# Substitutions in a minibinder against plastid-encoded RNA polymerase subunit alpha

The target is plastid-encoded RNA polymerase subunit alpha from Chloropicon.

Target sequence: MTQKYHIDCLVDQLLSPTRRYTRFGLGPIQEGQGLTIANNLRRALLDGVPGWGITSASLQGAKHEFMVLEGVRESVLEILLNLREVVLTNEFEVETKTLLGFLNKQGPCLVYAKDLVLPKGLTVVDPNQVIASISSDGQLAGEFRIEYGTKFNPKSFSSKTTPFLAIGGSFFPIKRVNYTIQKELNPITGEDNEYIFLELLTDNSIHPRRAILSAVDYLFDLFNPLKGYLV

Starting binder sequence: SDAYGRQMVRDMQAGNRAALMVKLAAVYRASPRGDGPDAVRILRTLLRGLSDDEFREFMPLADAFLTDEQMRVLRRLAAEVH

Backbone model:
């Protein structure tokens, strides 16, 4: 017995460059299965969809986060927090190793997210996000580590001479997931079907259909090994 | 040009890794595979100008930035010099 689901994008709204709302209808689903599918999808979307994030930075002249660089309006800590807010996306598959990005700007200027020099395949979602403001005599130069995952452990740097200041935080592309389940009588068979209406709020770093596929893959990978032990 | 590659060497020697890597990015923007005649000239000038210690620091830095295909081309050029 093969059950065929249809999934339709009902709403797709870009609320801001880094806030995208989508609503999907999923069905027809056999009566009684809707809550199980929806709840597992919600959990997998929130916990199992990885993203790219800037996890640390080494800024020229910055020995710690509590100082201010000559000619740069923002403190080092403020620059790190602005870097933390940068949302990254990949246009095509990128190797999932720790990568480096770079920045080198001379004043007078505003430094934007688009000014970050990223490895091939990575781009910023909002190119106009401001990182720092540099006066005519100022310079902002540095490098930053980019990692792929759902949580970044800021464990102690392995070297007592590590030049990188930790940014920290968790990088989840899916910010909110809600669902409702609607029952619908099949007019031909008289059987009740269920439809899941799934709402996603994302940071626009991943296409919503790709996020759902990633969540399904996460669930499959979670359960499939158990089947091997029980067979 | 040779001047661009020599400036990249100076950036490396001064410890200005950000300036070096921004210039490297520009080379690959102009020649995505790194095999155009100007790109090859610039990269050879850079590689010839690096000491053995500088070379050992540079190649992992490039690897963290370039694709595997780009790195294969760069390693081939590096084998001609180092």
């Amino acid at each position: 017995m093969t059950q065929k689901y249809h999934i339709d994008c009902l709403v797709d709204q870009l609320l801001s460059p880094t806030r995208r709302y989508t609503r999907f209808g999923l069905g027809p689903i056999q009566e009684g299965q809707g809550l199980t599918i929806a709840n597992n999808l919600r959990r997998a979307l929130l916990d199992g969809v990885p993203g790219w994030g800037i996890t640390s930075a080494s800024l020229q002249g910055a020995k710690h986060e509590f100082m201010v660089l000559e000619g740069v309006r923002e403190s080092v800590l403020e620059i790190l927090l602005n870097l933390r807010e940068v949302v990254l996306t990949n246009e095509f598959e990128v190797e999932t190793k720790t990568l480096l990005g770079f920045l080198n700007k001379q004043g007078p200027c505003l430094v934007y997210a688009k000014d970050l020099v990223l490895p091939k395949g990575l781009t910023v979602v909002d190119p106009n996000q401001v990182i720092a403001s540099i006066s005519s005599d100022g310079q902002l130069a540095g490098e930053f580590r980019i990692e792929y995952g759902t949580k970044f452990n800021p464990k102690s740097f392995s070297s007592k001479t590590t030049p990188f200041l930790a940014i920290g935080g968790s990088f989840f592309p899916i910010k909110r997931v809600n669902y409702t389940i609607q029952k619908e009588l099949n007019p031909i068979t008289g059987e009740d079907n269920e439809y899941i209406f799934l709402e996603l709020l994302t940071d626009n770093s991943i296409h919503p259909r790709r996020a759902i596929l990633s969540a399904v893959d996460y669930l499959f990978d979670l359960f499939n090994p158990l089947k091997g032990y029980l067979v | 040009s040779d001047a661009y590659g020599r400036q990249m060497v100076r950036d490396m020697q001064a410890g200005n890794r950000a300036a070096l890597m921004v210039k490297l990015a520009a080379v690959y923007r102009a020649s995505p595979r790194g095999d155009g005649p100007d790109a090859v000239r610039i990269l050879r000038t850079l590689l010839r100008g690096l000491s053995d210690d500088e070379f050992r620091e540079f190649m992992p830095l490039a690897d963290a930035f370039l694709t595997d295909e780009q790195m294969r081309v760069l390693r081939r050029l590096a084998a001609e010099v180092h």

All structures and effects on binding here are computed predictions, and none has been measured.

## 1. Met21Arg

With Met21Arg, the binder is expected to bind far less tightly than the starting design, which serves as the first reference. Met21, on binder helix 2, rests against target Phe102, whereas the arginine variant cannot be placed reliably on the target. A charged group is probably a poor replacement for methionine's nonpolar contact with the ring.

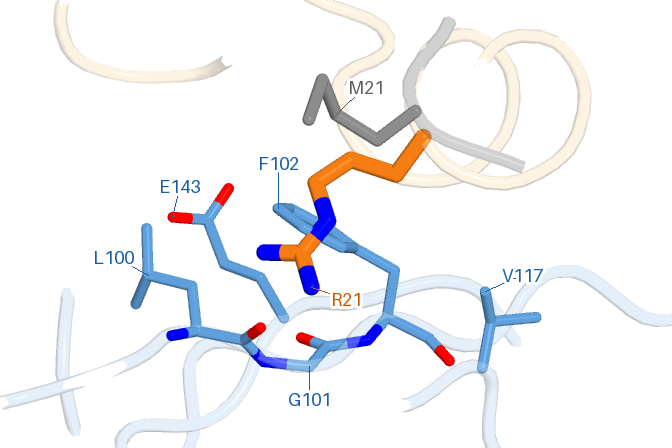
Met21Arg laid onto the earlier pose near target Phe102 and Val117, with the old side chain gray, the new one orange and target residues blue. The close-ups each come from a single predicted structure, whose polar contacts are dashed; the text follows the consensus of the predictions, so the two can differ.

## 2. Arg17Gln and Leu61Ile

The affinity prediction for Arg17Gln with Leu61Ile is a steep decline from the reference. There, Arg17 on binder helix 2 forms a salt bridge with target Glu143, and Leu61 on helix 4 touches target Phe102. The variant has no dependable binding mode. Neutral glutamine cannot keep the bridge, though either substitution could be responsible.

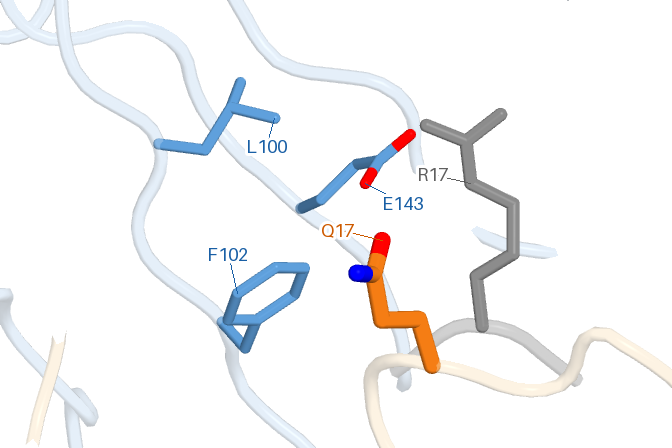
Arg17Gln with target Leu100, Phe102 and Glu143.

## 3. Ala18Met

Should the binder carry Ala18Met, its predicted affinity falls sharply. Ala18, on binder helix 2, sits against target Ala141 and Gly142. Such small residues let the helix come very close, so methionine probably lacks room, and no convincing complex emerges.

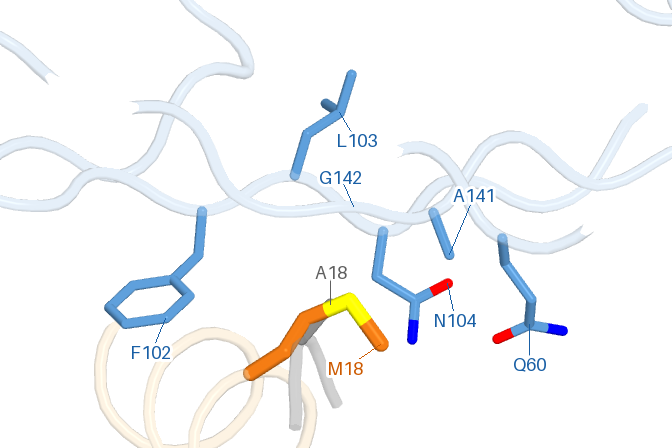
Ala18Met with target Phe102, Ala141 and Gly142.

## 4. Ala18Phe and Ala19Tyr

All told, the variant with Ala18Phe and Ala19Tyr is modelled to bind much more weakly. Aromatic rings replace both the alanine facing target Ala141 and Gly142 and its helix neighbour, which only grazes target Asn104. The binder's placement becomes uncertain. Crowding at position 18 would agree with the methionine result, but the tyrosine's share is unknown.

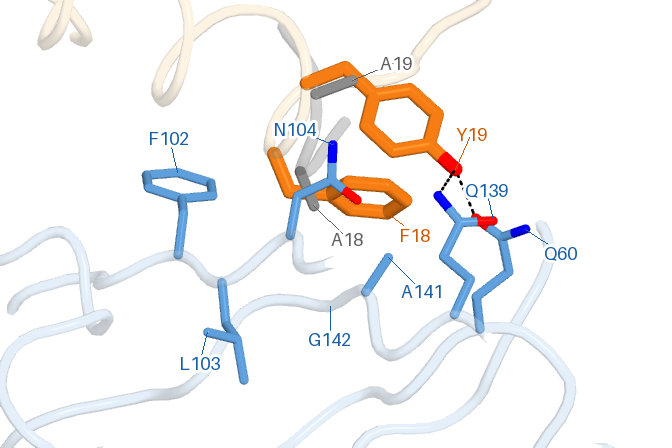
Ala18Phe and Ala19Tyr with target Asn104, Ala141 and Gly142.

## 5. Arg29Gln

It would seem that Arg29Gln leaves predicted affinity higher. Position 29, on binder helix 2, makes no consistent contact with the target as either arginine or glutamine, so the contacts do not explain the gain. Gln29 is carried forward in the new reference.

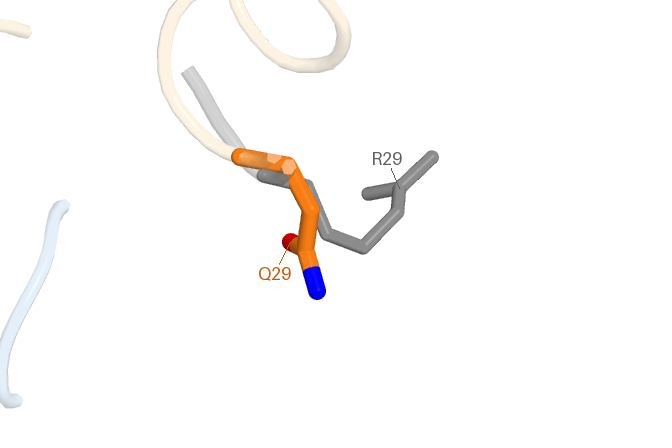
Arg29Gln, with no target residue near enough to draw.

## 6. Ala64Val

Following Ala64Val, the modelled complex shows impaired binding. Ala64, on binder helix 4, lies against target Leu99 and Leu100 and shares a backbone hydrogen bond with Leu100. Valine instead meets target Pro119 and bonds to the backbone of Lys120.

Other contacts shift too. Binder Asp63 trades its bonds to target Lys97 for a backbone hydrogen bond to Lys120, which binder Thr67 no longer touches. Binder Val22 and Ala25 reach target Asn104 and Val117, respectively. The larger side chain may force a rearrangement that these new contacts do not repay.

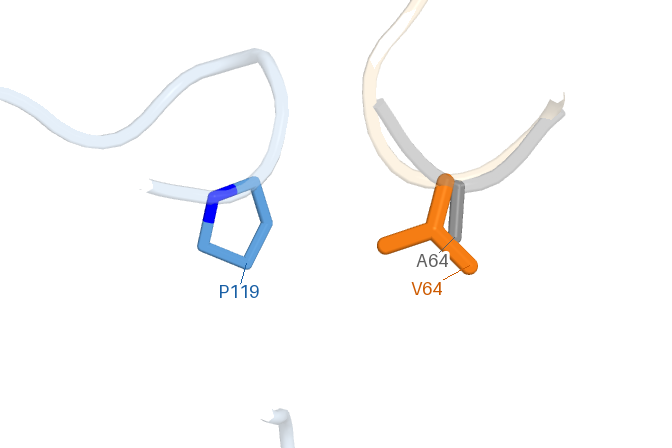
Ala64Val beside target Pro119, with the old binder laid onto the new pose.

## 7. Met21Glu

With Met21Glu, the binder is expected to bind much less tightly. The methionine that covers target Phe102 is gone, and the variant finds no well-defined position. Since both charges fare badly here, the likely requirement is a nonpolar side chain.

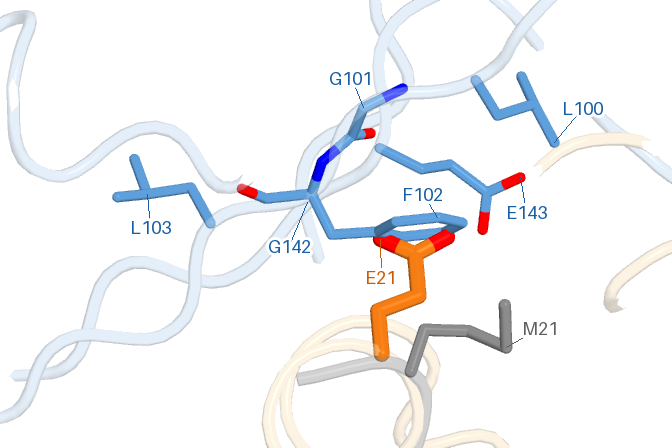
Met21Glu laid onto the earlier pose, with target Phe102, Gly142 and Glu143.

## 8. Ser31Asp and Phe65His

For Ser31Asp with Phe65His, the computed affinity is an improvement over the reference. Binder loop position 31 has no lasting target contact before or after. Phe65, on binder helix 4, nestles among target Phe102, Val117, Leu118 and Pro119. Histidine keeps these contacts and adds hydrogen bonds to the backbone of target Leu100 and Leu118.

Elsewhere, binder Asn16 gains a hydrogen bond to target Gln60, and binder Ala18 and Val22 meet target Phe102 and Leu103, respectively. Binder Leu61 eases away from target Phe102, and binder Asp63 loses its bonds to target Lys97. A ring that both fills the site and satisfies backbone polar groups plausibly explains the gain, although neither substitution is tested alone. Both join the reference.

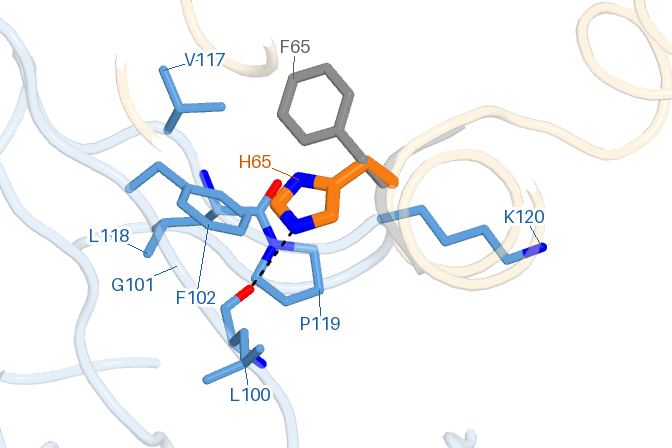
Phe65His among target Leu100, Phe102, Val117, Leu118 and Pro119, with the old binder laid onto the new pose.

## 9. Arg17Lys and His65Phe

Should the binder carry Arg17Lys and His65Phe, its affinity is predicted to drop steeply. Lysine keeps the positive charge but lies against target Phe102 instead of bridging to Glu143. Phenylalanine retains the ring contacts but loses the hydrogen bonds to target Leu100 and Leu118, while binder Leu61 returns to target Phe102. Either polar loss, or both, could account for the drop.

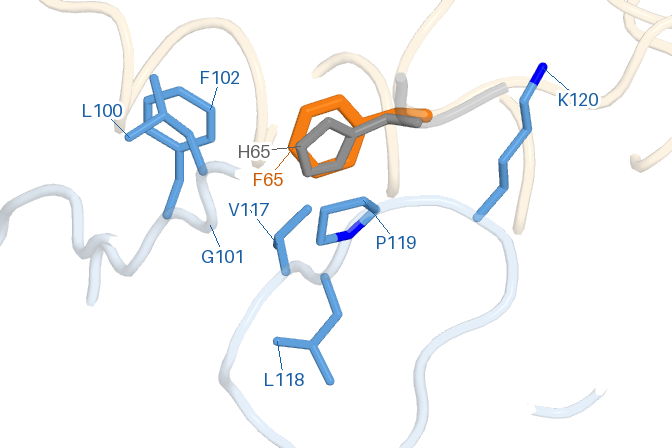
His65Phe with target Leu100, Phe102, Leu118 and Pro119.

## 10. Leu61Lys

All told, the Leu61Lys variant is predicted to bind far more weakly. In the reference, binder Leu61 only brushes target Leu100 and Phe102, yet lysine leaves the complex without a reliable arrangement. Such light contact hardly explains the loss. A charge may be unwelcome beside this nonpolar patch, or leucine may support the binder's own fold.

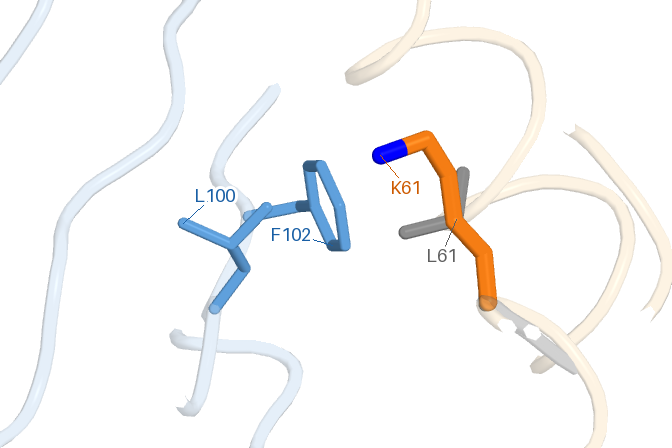
Leu61Lys with target Leu100 and Phe102.

## 11. Asn16Phe and Leu61Pro

It would seem that Asn16Phe with Leu61Pro leaves computed affinity much lower. Phenylalanine cannot reproduce the hydrogen bond from binder loop residue Asn16 to target Gln60, and proline may distort helix 4 beside target Leu100 and Phe102. No trustworthy pose results, and the two effects cannot be separated.

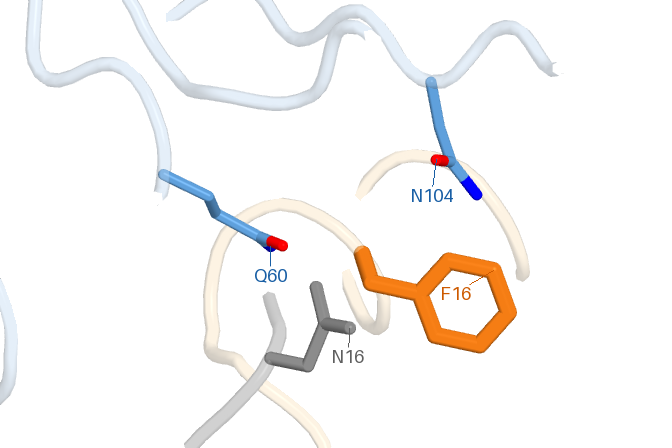
Asn16Phe laid onto the earlier pose, with target Gln60 and Asn104.

## 12. Arg17Glu

Following Arg17Glu, the complex shows severely impaired binding in the prediction. Binder Arg17 lies along target Glu143 and pairs with its charge, while the variant has no settled placement. Glutamate probably turns that attraction into repulsion.

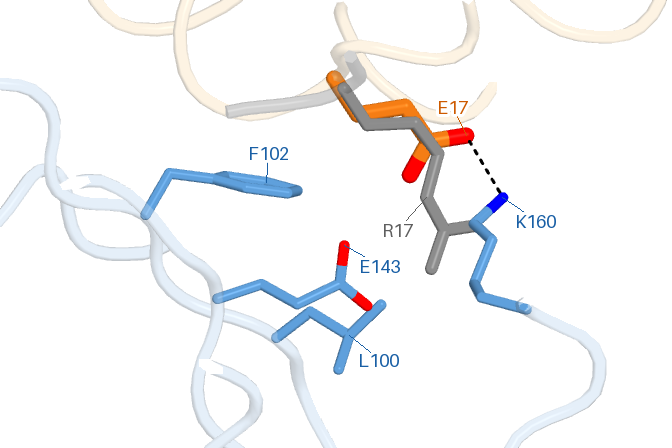
Arg17Glu with target Phe102, Glu143 and Lys160.

## 13. Ala18Asp and Asp68Tyr

With Ala18Asp and Asp68Tyr, the binder is expected to bind far less tightly. In the reference, binder Ala18 fits against target Phe102 and Gly142, and Asp68 on binder helix 5 forms a salt bridge with target Lys120. The variant's position is unresolved. Forcing a larger, charged group into a tight spot and removing the bridge could each contribute.

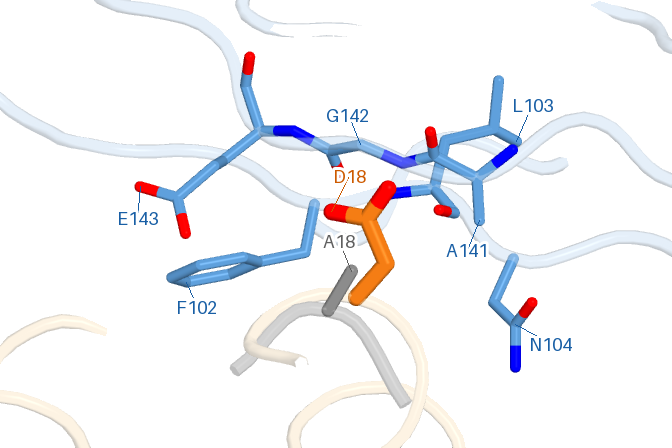
Ala18Asp laid onto the earlier pose, with target Phe102, Gly142 and Glu143.

## 14. Asp63Glu

The affinity prediction for Asp63Glu is an improvement over the reference. Asp63, on binder helix 4, makes both a backbone hydrogen bond and a salt bridge with target Lys120. Glutamate keeps only the hydrogen bond, so the contacts offer no reason for the gain. Its greater preference for helices may help. Glu63 is carried forward in the reference.

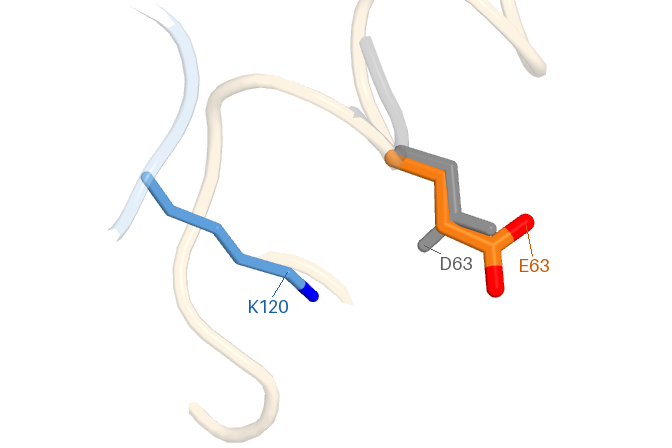
Asp63Glu with target Lys120.

## 15. Thr45Val

Should the binder carry Thr45Val, its predicted affinity holds roughly steady. Neither residue at this site on binder helix 3 keeps contact with the target, which is consistent with a swap of similar shapes having little effect. The reference retains Thr45.

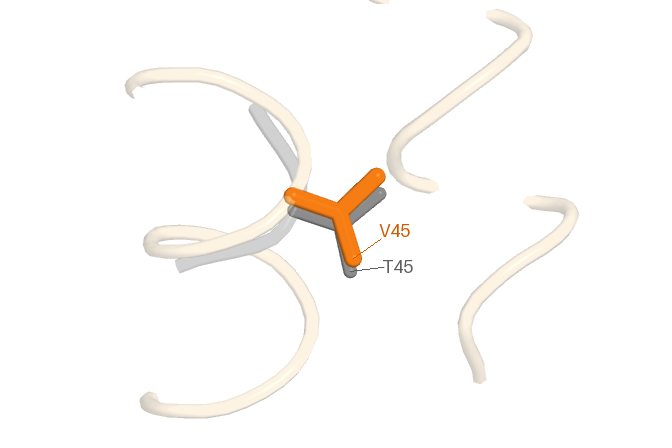
Thr45Val, with no target residue within drawing range.

## 16. Val22Phe

All told, the Val22Phe variant is modelled to bind much more weakly. Val22, on binder helix 2, fits against target Leu103, Asn104 and Val117, whereas phenylalanine touches only Asn104. The ring seems too large for the space that valine fills.

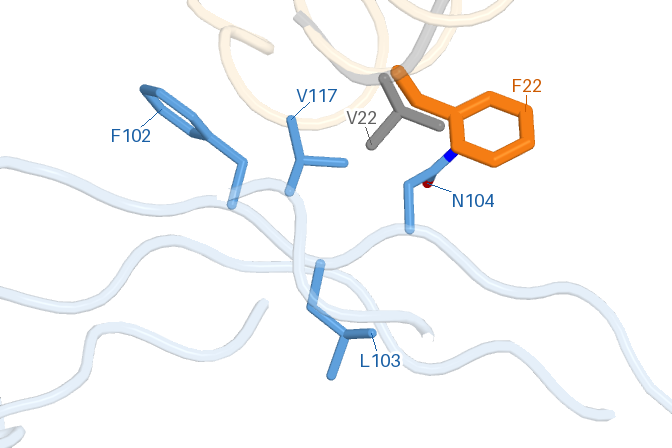
Val22Phe with target Leu103, Asn104 and Val117.

## 17. Ala64Arg

It would seem that Ala64Arg leaves predicted affinity far lower. Binder residue 64 keeps the reference's backbone hydrogen bond with target Lys120, and arginine adds a hydrogen bond to target Thr96 and contact with Thr96 and Leu99. These additions do not explain the loss. Together with the valine result, it suggests that extra bulk is costly where the two backbones meet.

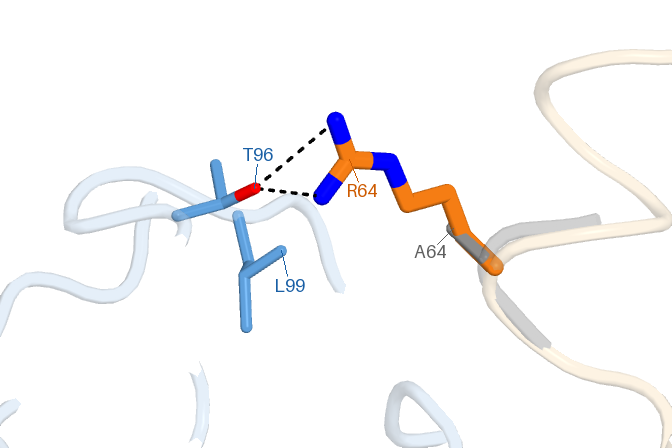
Ala64Arg with target Thr96 and Leu99.

## 18. Arg17His

Following Arg17His, the modelled complex shows impaired binding. Histidine gives up the salt bridge with target Glu143 and leans on target Phe102, which binder Ala18 stops touching. Shorter and mostly neutral, it probably lacks the reach and charge to replace arginine, though it costs less than glutamate does.

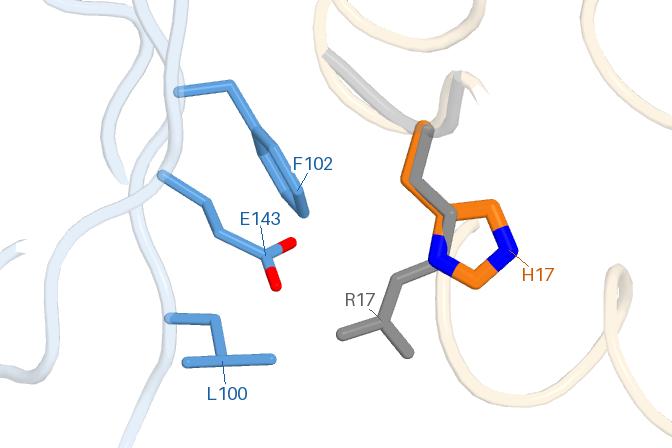
Arg17His with target Leu100, Phe102 and Glu143.

## Final design

The best design is variant 14, carrying Arg29Gln, Ser31Asp, Asp63Glu and Phe65His. It is predicted to bind far better than the starting design, and its interface is modelled with confidence.

Final binder sequence: SDAYGRQMVRDMQAGNRAALMVKLAAVYQADPRGDGPDAVRILRTLLRGLSDDEFREFMPLAEAHLTDEQMRVLRRLAAEVH

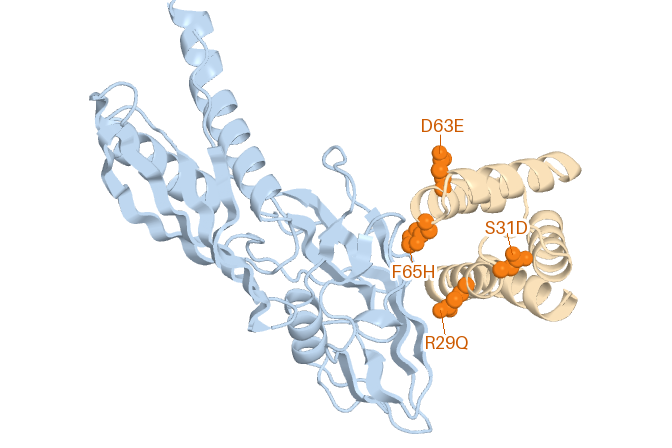
The whole final complex, with the target pale blue, the binder pale orange and the side chains that differ from the start as orange spheres.

## What this target wants from a binder

The predictions favor a binder whose helices 2 and 4 cover the nonpolar patch around target Phe102 and Val117, with polar contacts at its edges.

On helix 2, they favor arginine at 17 to pair with target Glu143, a small alanine at 18 against target Phe102 and Gly142, nonpolar methionine at 21 on Phe102, and compact valine at 22 against target Leu103, Asn104 and Val117. Binder Ala25 also touches Val117, and binder Asn16 hydrogen bonds to target Gln60.

On helix 4, they favor glutamate over aspartate at 63 and alanine at 64. Histidine at 65 appears to suit its site by combining ring packing with hydrogen bonds to the backbone of target Leu100 and Leu118, though that evidence comes from paired substitutions. Target Lys120 is held by backbone hydrogen bonds involving binder residues 63, 64 and 66 and by a salt bridge with binder Asp68.

The changes to avoid, as predicted, are charge at binder position 21, lysine at 61, larger side chains at 18, 22 or 64, and replacements for Arg17 that give up its salt bridge.